The target is an XRE family transcriptional regulator from Termititenax aidoneus.

Target sequence, possibly a single domain of the protein: MARAEEHYSPDWQVIKAVGQKIKAARLKKKLSIYKLSIYSGLNYVSISRIENGHKNLTVSTLYDLAKGLKVRAAELLV

Starting nanobody (VHH), numbered sequentially along the chain: QVQLVESGGGLVQPGGSLRLSCAASGIDGIVLAMGWYRQAPGKQRELVARSILSTTTNYADSVKGRFTISRDNDKSTVYLQMNSLKPEDTAVYYCNILILSFRVPGQVSSWGQGTQVTVSS

Predicted starting complex, target first:
């Protein structure tokens, strides 16, 4: 009996692609990482590492970034 | 929980075409990638084609120019158009979805049940 099987290992190619999308969204809003850290409440270093594909994103962090960028979370990664 | 339903497999002669579909439902996260893998008897499962976000596509070298992945985001469905099929393409084809999960921190990947593709003269 076959069914959807869940796996939890990080996909670093995807993590890098996500980071690139976040960086592009920030630059579109003309925000520095410092300003985004203030608006999102996230640590400046964490934002930098996420954007460069060195840190995995969580849903909670995605929503904080979306709030800081004033976009919907679903639109951030389109 | 995510459910994946593959369809479109079957028996086809060499040179023929098939279109695979994979409909995802119960998605409890944000979709990061959808794609197709295949496994032939006695071989390891291998990537065939993967769509990452809305902008990046990866293909196995052995299928480039013959297979095309596409997505209908409104229906949470991914397709694989397979043209110029060869006996070497015979395998079970599995749909895969990668989400940023609402349930657990990080990425969660889920697999479908698979659909058989047989290319035989």
């Amino acid at each position: 009996m076959a069914r959807a099987e869940e796996h939890y290992s990080p996909d670093w190619q995807v993590i890098k692609a996500v980071g690139q999308k976040i960086k592009a969204a920030r630059l579109k809003k003309k925000l520095s990482i410092y300003k985004l850290s203030i608006y999102s409440g996230l640590n400046y270093v964490s934002i930098s590492r996420i954007e460069n594909g060195h840190k995995n994103l969580t849903v909670s962090t995605l929503y904080d970034l979306a709030k800081g960028l004033k976009v919907r979370a679903a639109e951030l990664l389109v | 929980q995510v459910q994946l339903v593959e369809s479109g497999g079957g028996l086809v002669q060499p040179g023929g075409s098939l279109r695979l579909s994979c409909a995802a439902s119960g998605i409890d996260g944000i979709v990061l990638a959808m794609g197709w893998y295949r496994q032939a008897p006695g071989k390891q499962r291998e990537l065939v084609a993967r769509s990452i976000l809305s902008t990046t596509t990866n293909y196995a070298d052995s299928v480039k120019g013959r297979f095309t992945i596409s997505r209908d985001n409104d229906k949470s469905t991914v397709y694989l158009q397979m043209n110029s099929l060869k006996p070497e393409d015979t395998a079970v084809y599995y749909c895969n979805i990668l989400i940023l999960s609402f349930r657990v921190p990080g990425q969660v990947s889920s697999w479908g049940q698979g659909t058989q593709v047989t290319v035989s003269s």

Nothing here rests on a binding measurement; every structure and every effect is a computed prediction.

The first mutant carries P105G/Q107M, both in CDR3, and the binder is now predicted to bind the target more readily. Pro105 only grazes the target's Thr58, whereas Gly105 makes a backbone-to-backbone hydrogen bond with the target's Val59. Glycine has the amide hydrogen that proline lacks and allows more backbone conformations, either of which could favor this bond. At binder position 107, the hydrogen bond from glutamine to the backbone of target Asp11 gives way to nonpolar packing of methionine against target Ile15. Both changes make chemical sense, but their contributions cannot be separated. The pair is kept, and this mutant becomes the best design so far.

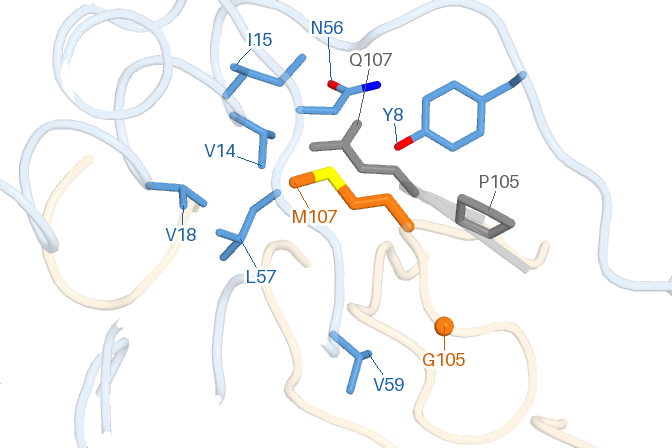
P105G and Q107M near target Val14, Ile15, Asn56 and Val59, with old side chains in gray, new ones in orange and target residues in blue. In every panel, a dashed line is a polar contact in that particular model; the text goes by what most predictions agree on, which may be fewer bonds.

Once N58H is in CDR2, predicted affinity is much lower. The binder's Asn58 forms a hydrogen bond with Gln13, in a helix of the target. With histidine in its place, the model finds no reliable way to seat the binder, so there are no new contacts to compare. The imidazole ring can also form hydrogen bonds, but it is bulkier than the amide and may not fit here. Asn58 stays.

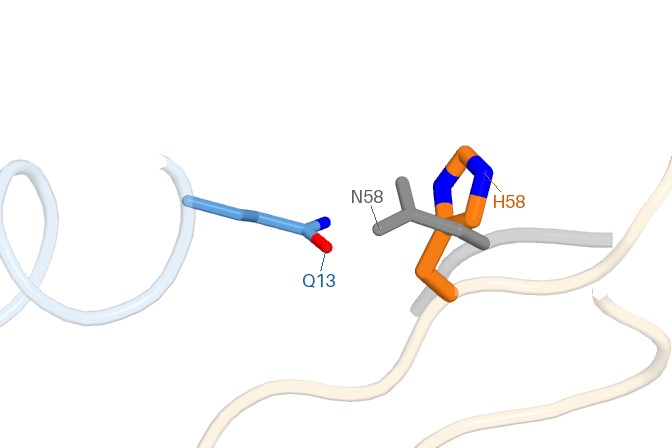
N58H beside target Gln13.

The L32F mutant, altered in CDR1, is expected to bind far more weakly than the best design so far. The binder's Leu32 rests against Val14 on the same target helix, while the phenylalanine version has no convincing bound arrangement. Both side chains are hydrophobic, which points to size or shape: a broad, rigid ring probably cannot occupy the space that suits leucine. The replacement is discarded.

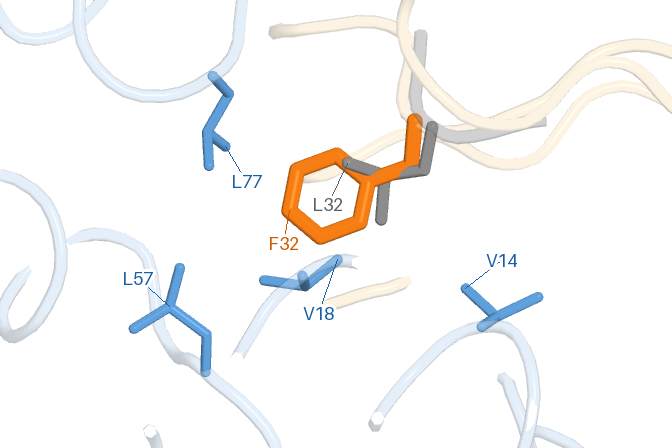
L32F with target Val14, Val18, Leu57 and Leu77.

The CDR2 replacement R50N is expected to leave the complex about as stable as before. The binder's Arg50 forms a salt bridge with target Asp11 and a hydrogen bond with target Gln13. Asn50, shorter and uncharged, retains only the hydrogen bond. The salt bridge therefore seems to add little, as often happens when the attraction between charges is offset by the cost of drawing them away from water. With no gain from the change, Arg50 is retained.

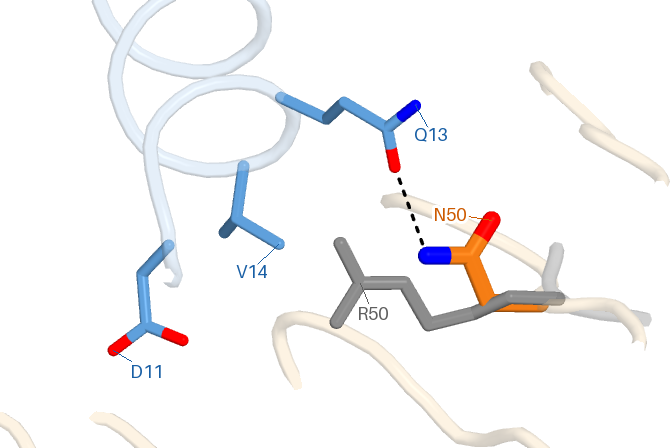
R50N with target Asp11, Gln13 and Val14.

In this model, L98I in CDR3 appears to leave the binder better at binding the target. Leu98 lies against the target's Tyr8 and Val14, and Ile98 against its Asp11 and Val14. Contacts also appear elsewhere: binder Leu32 reaches target Val18, binder Met107 reaches target Val14, and binder Ser54 forms a hydrogen bond with target Lys21. Isoleucine is the same size as leucine but branches closer to the backbone, and that small difference may let the surrounding residues settle more closely on the helix. This mutant is the new best design so far.

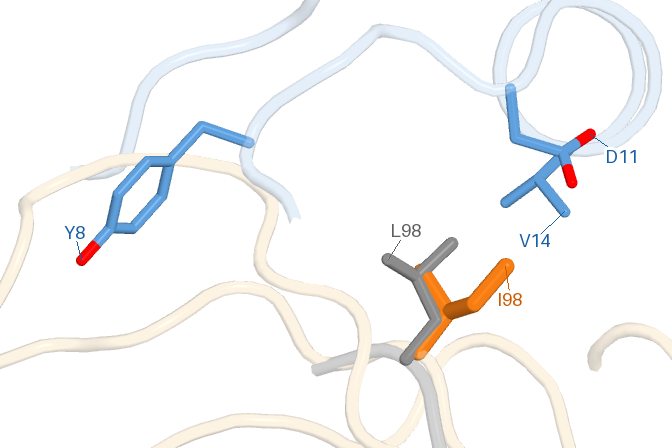
L98I with target Tyr8, Asp11 and Val14.

With L100Y in CDR3, the binder is predicted to bind much less readily. Leu100 nestles among the target's Leu57, Thr58, Val59 and Leu62. Tyr100 still touches Leu57 and Val59, but exchanges the others for target Val18 and Leu77, and the bond from binder Ser54 to target Lys21 disappears. Reaching new residues does not guarantee a better fit. The likely difficulty is that a long ring tipped with a hydroxyl suits this largely nonpolar site less well than a compact aliphatic group. Leu100 stays.

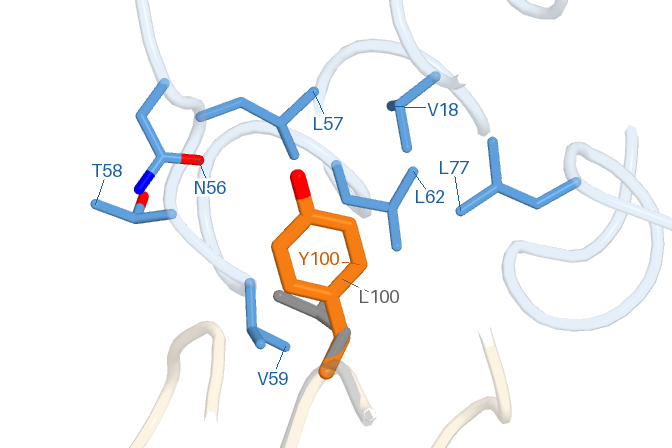
L100Y among target Val18, Leu57, Thr58, Val59, Leu62 and Leu77.

When S101M/M107R is introduced into CDR3, computed affinity falls steeply. In the best design so far, Ser101 merely brushes target Val59, while Met107 lies against target Val14, Ile15 and Asn56. The mutant cannot be placed on the target with confidence. Putting a charged arginine against valine and isoleucine is a plausible cause, although the larger side chain at binder position 101 could also be responsible. Neither replacement is kept.

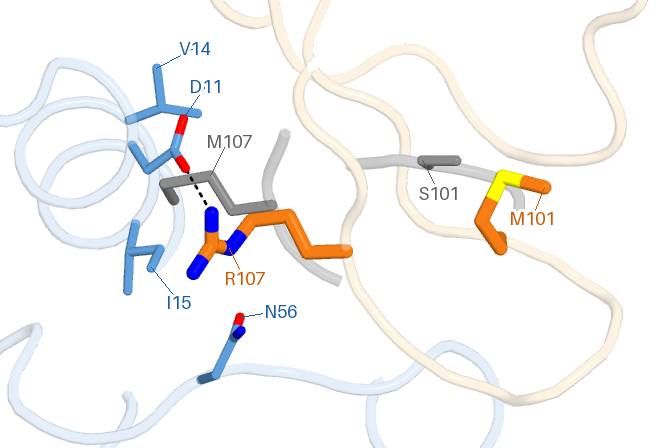
S101M and M107R with target Asp11, Val14, Ile15 and Asn56.

The I52L/S110Y mutant, changed in CDR2 and CDR3 respectively, is predicted to bind more weakly than the best design so far. The binder's Ile52 covers target Gln13 and Val14, whereas Leu52 shifts along the helix to Val14 and Ala17. The binder's Ser110 has only a glancing contact with target Glu5; Tyr110 lies against target Ala4 and Glu6 and forms a hydrogen bond with the latter. Binder Val2, Gln3 and Leu4 also engage the target's N-terminal residues, but binder Leu53 and Ser54 both lose hold of target Lys21. The added contacts evidently do not pay for what is disturbed, though neither replacement can be blamed alone. Both are dropped.

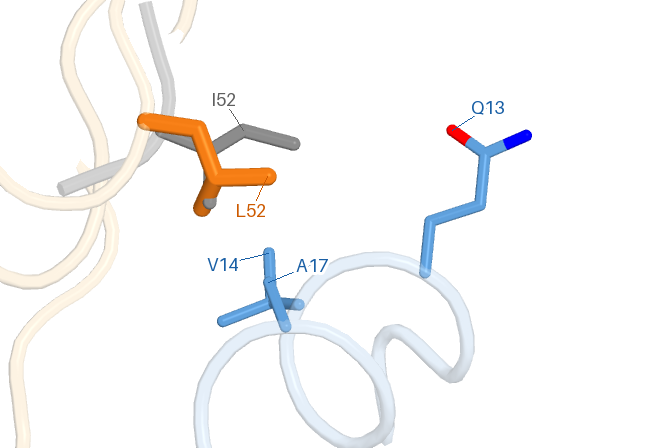
I52L with target Gln13, Val14 and Ala17.

V104L, in CDR3, is expected to weaken the complex. The binder's Val104 sits against the ring of target Tyr8. Leu104 loses that contact and only skims target Glu6. Although leucine offers more nonpolar surface, the shorter valine seems better shaped to present its methyl groups to the ring. Val104 is retained.

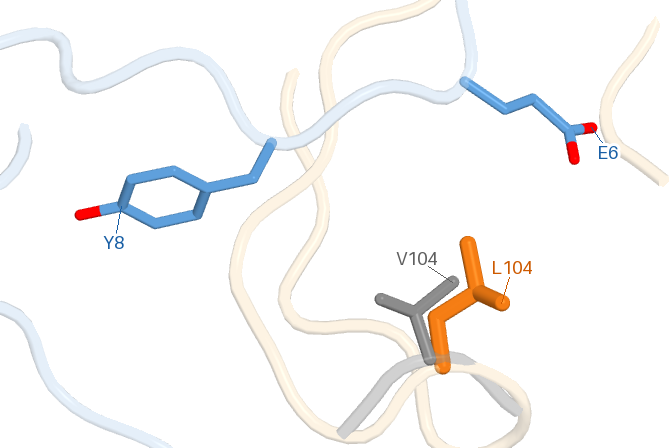
V104L with target Glu6 and Tyr8.

In the model, N58G leaves the binder about as good at binding the target as before. Removing this CDR2 side chain removes its hydrogen bond to target Gln13, and Gly58 makes no lasting contact. Binder Leu53 and Ser54 also let go of target Lys21, so these interactions all appear dispensable. The comparison with N58H is instructive: since glycine is tolerated, histidine probably does harm through what it adds, and not through the loss of asparagine's bond. The best design so far keeps Asn58.

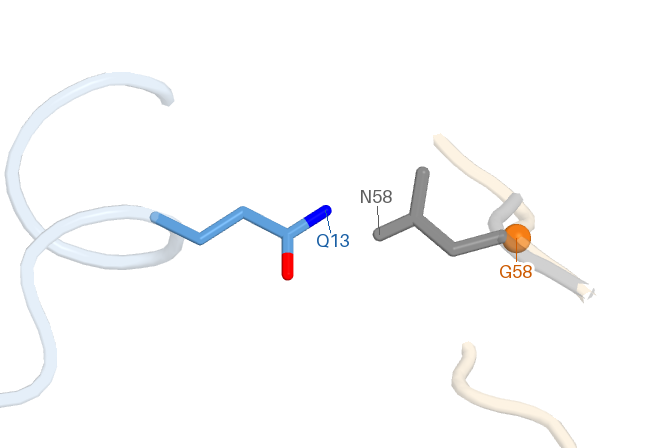
N58G beside target Gln13.

Carrying F102A/S109F in CDR3, the binder is predicted to bind far less readily. Phe102 packs against target Val59, which the small Ala102 can scarcely reach. Phe109 preserves the backbone hydrogen bond that Ser109 makes with target His7 and adds packing against target His7 and Ser9. Meanwhile, binder Ile98 parts from target Val14, binder Val108 from target Tyr8, and binder Ser54 from target Lys21. The loss may come from uncovering Val59, from a new ring displacing its neighbors, or from both. The pair is rejected.

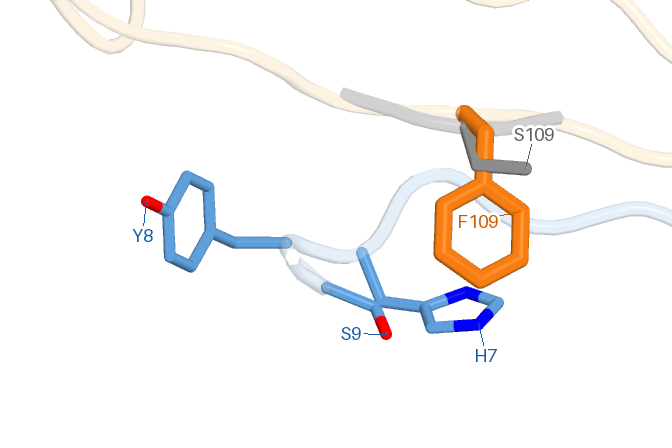
S109F with target His7, Tyr8 and Ser9.

With L32W/M107F, in CDR1 and CDR3, the modelled affinity is much lower. The binder's Leu32 contacts target Val14 and Val18, and its Met107 contacts target Val14, Ile15 and Asn56. With aromatic rings at both positions, no dependable model of the complex emerges. Crowding around Val14 is a reasonable inference and agrees with the L32F result. Because the tryptophan alone might account for the outcome, this mutant says little about phenylalanine at binder position 107. Neither replacement is carried forward.

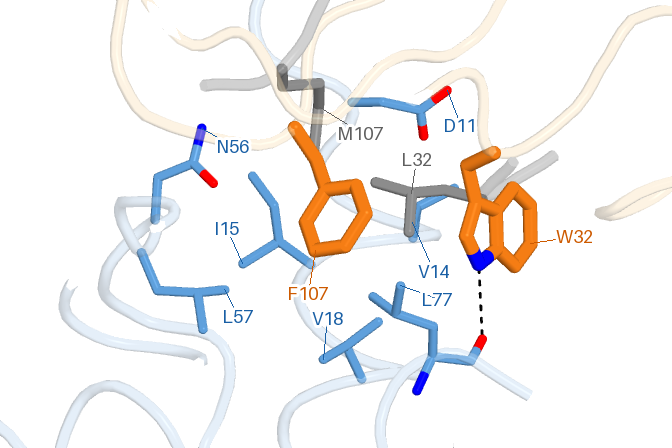
L32W and M107F with target Val14, Ile15, Val18 and Asn56.

The CDR3 mutant I98Y/S110R is predicted to bind less tightly than the best design so far. Tyr98 touches the same target residues as Ile98, Asp11 and Val14, while Arg110 makes no stable contact in place of serine's light touch on target Glu5. Binder Met107 moves from target Val14 toward target Leu57, and binder Val104 leaves target Tyr8. These shifts suggest that the larger tyrosine rearranges the loop, although an effect of the arginine cannot be excluded. The pair is set aside.

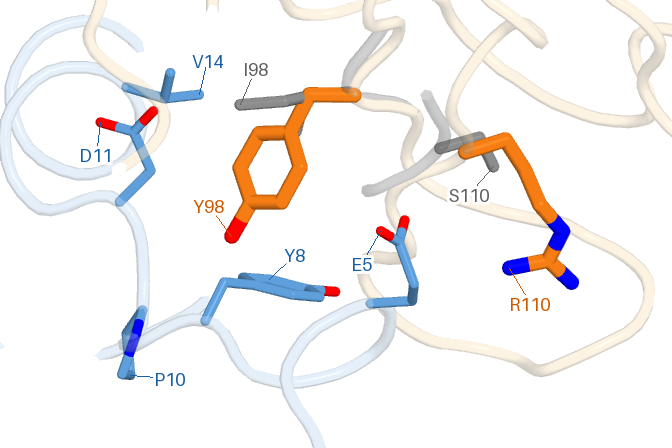
I98Y and S110R with target Glu5, Tyr8, Asp11 and Val14.

T55D/I98K, in CDR2 and CDR3, is expected to make the complex less stable. Binder Thr55 rests against target Lys21, and Asp55 turns this contact into a salt bridge. Binder Lys98 likewise forms a salt bridge with target Asp11, but gives up the packing of Ile98 on target Val14. Although binder Trp111 gains contact with target Arg3, binder Val104 and Val108 both leave target Tyr8, and binder Ser54 loses its bond to target Lys21. Taken together, the new charge pairs seem a poor exchange for nonpolar packing, and the mutant is not kept.

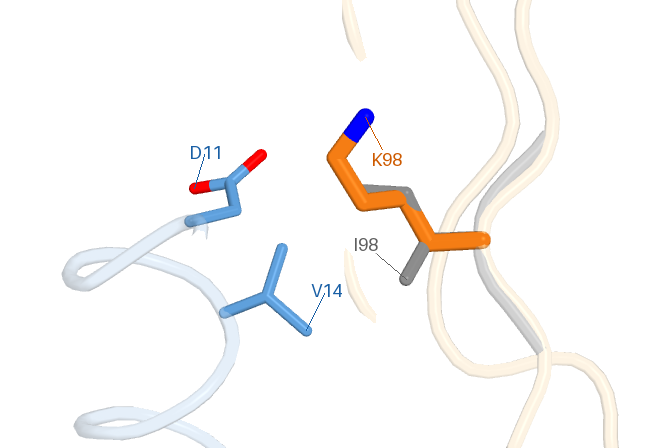
I98K with target Asp11 and Val14.

In this model, I99T in CDR3 appears to improve binding. Neither Ile99 nor Thr99 makes a persistent contact with the target, so the effect is presumably indirect. The binder's N-terminal framework now engages the target: Gln1 forms a hydrogen bond with target Glu6, Val2 pairs through its backbone with target Ala4, and Gln3 lies against target Ala2. The bond from binder Ser54 to target Lys21 is lost. Threonine keeps isoleucine's branching while being smaller and more polar, but the contacts do not explain how this leads to a gain, particularly as similar N-terminal contacts appear with I52L/S110Y. This mutant becomes the best design so far.

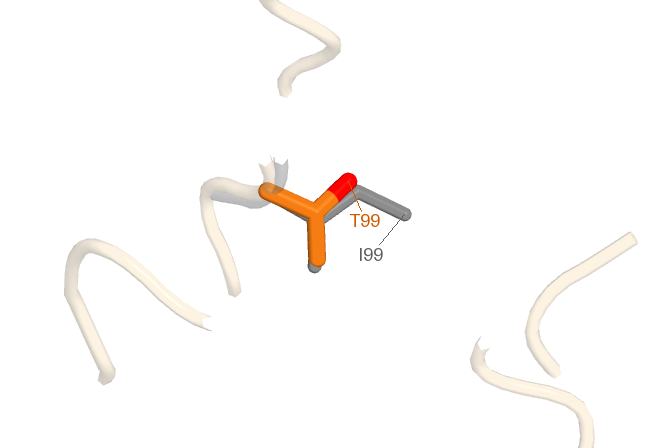
I99T, with no target residue near enough to be drawn.

With I30V in CDR1, the binder is predicted to bind much as before. Both Ile30 and Val30 lie against target Leu77, although binder Leu53 loses its own contact with that residue. The shorter side chain apparently supplies enough nonpolar surface here, but offers no advantage, and Ile30 stays.

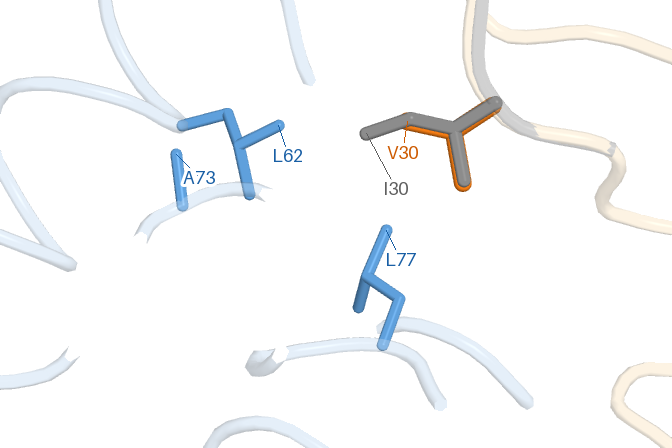
I30V with target Leu62, Ala73 and Leu77.

Once R50P/G106Q is in the sequence, in CDR2 and CDR3 respectively, predicted affinity drops sharply. Binder Pro50 has none of arginine's interactions with target Asp11 and Gln13. Binder Gly106 lightly touches target Leu57 and Val59, and Gln106 is similarly loose against target Tyr8 and Val59. Binder Leu53, Asn58 and Met107 also lose contact with target Leu77, Gln13 and Asn56, respectively. Since R50N is tolerated, the missing salt bridge is an unlikely explanation on its own. Proline may distort the local backbone, or the CDR3 turn may need glycine's flexibility. Both replacements are discarded.

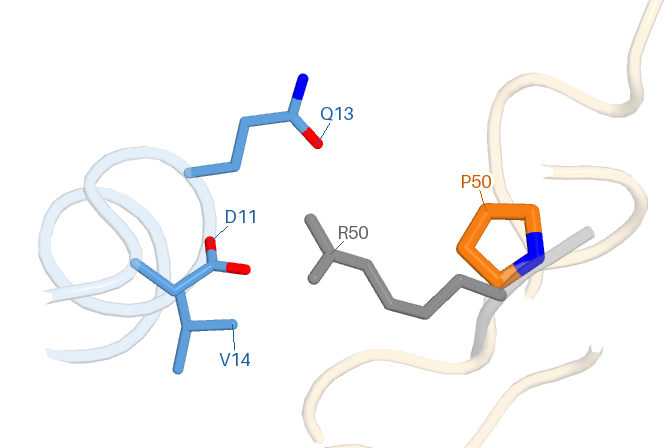
R50P with target Asp11, Gln13 and Val14.

The best design overall combines L98I/I99T/P105G/Q107M, all in CDR3. It is predicted to bind far better than the starting nanobody, and its interface is modelled with confidence.

Final sequence: QVQLVESGGGLVQPGGSLRLSCAASGIDGIVLAMGWYRQAPGKQRELVARSILSTTTNYADSVKGRFTISRDNDKSTVYLQMNSLKPEDTAVYYCNIITLSFRVGGMVSSWGQGTQVTVSS

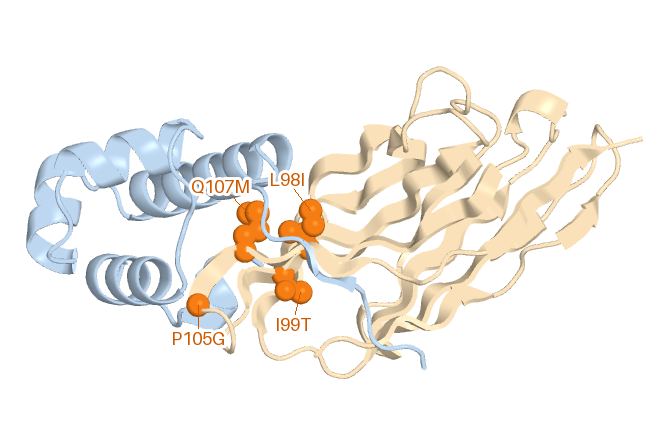
The whole final complex, with the target in pale blue, the binder in pale orange and the side chains that differ from the start as orange spheres.

The predictions favor a binder that covers this target's nonpolar surface with closely fitting, mostly aliphatic side chains. Binder Leu32, Ile52, Leu53, Ile98 and Met107 cover the target helix around Val14, Ile15, Ala17 and Val18. Binder Leu100 and Phe102 cover the region around target Val59, where a backbone hydrogen bond from Gly105 adds support. Target Tyr8 is best met by valine at binder position 104, with Val108 alongside, and either isoleucine or valine at binder position 30 serves for target Leu77. Binder Ser109 and Trp111 pair through their backbones with the target strand from Glu5 to His7, and binder Arg103 forms a salt bridge with target Glu6, though their individual value is untested. Away from direct contact, threonine is preferred to isoleucine at binder position 99.

The side-chain bonds of binder Arg50, Ser54 and Asn58 appear less decisive than this packing. The predictions argue against aromatic rings at binder positions 32 and 100, histidine at 58 and leucine at 104. More tentatively, because the evidence comes from paired replacements, they disfavor charged or aromatic residues at 98, arginine at 107, alanine at 102, proline at 50 and the loss of Gly106.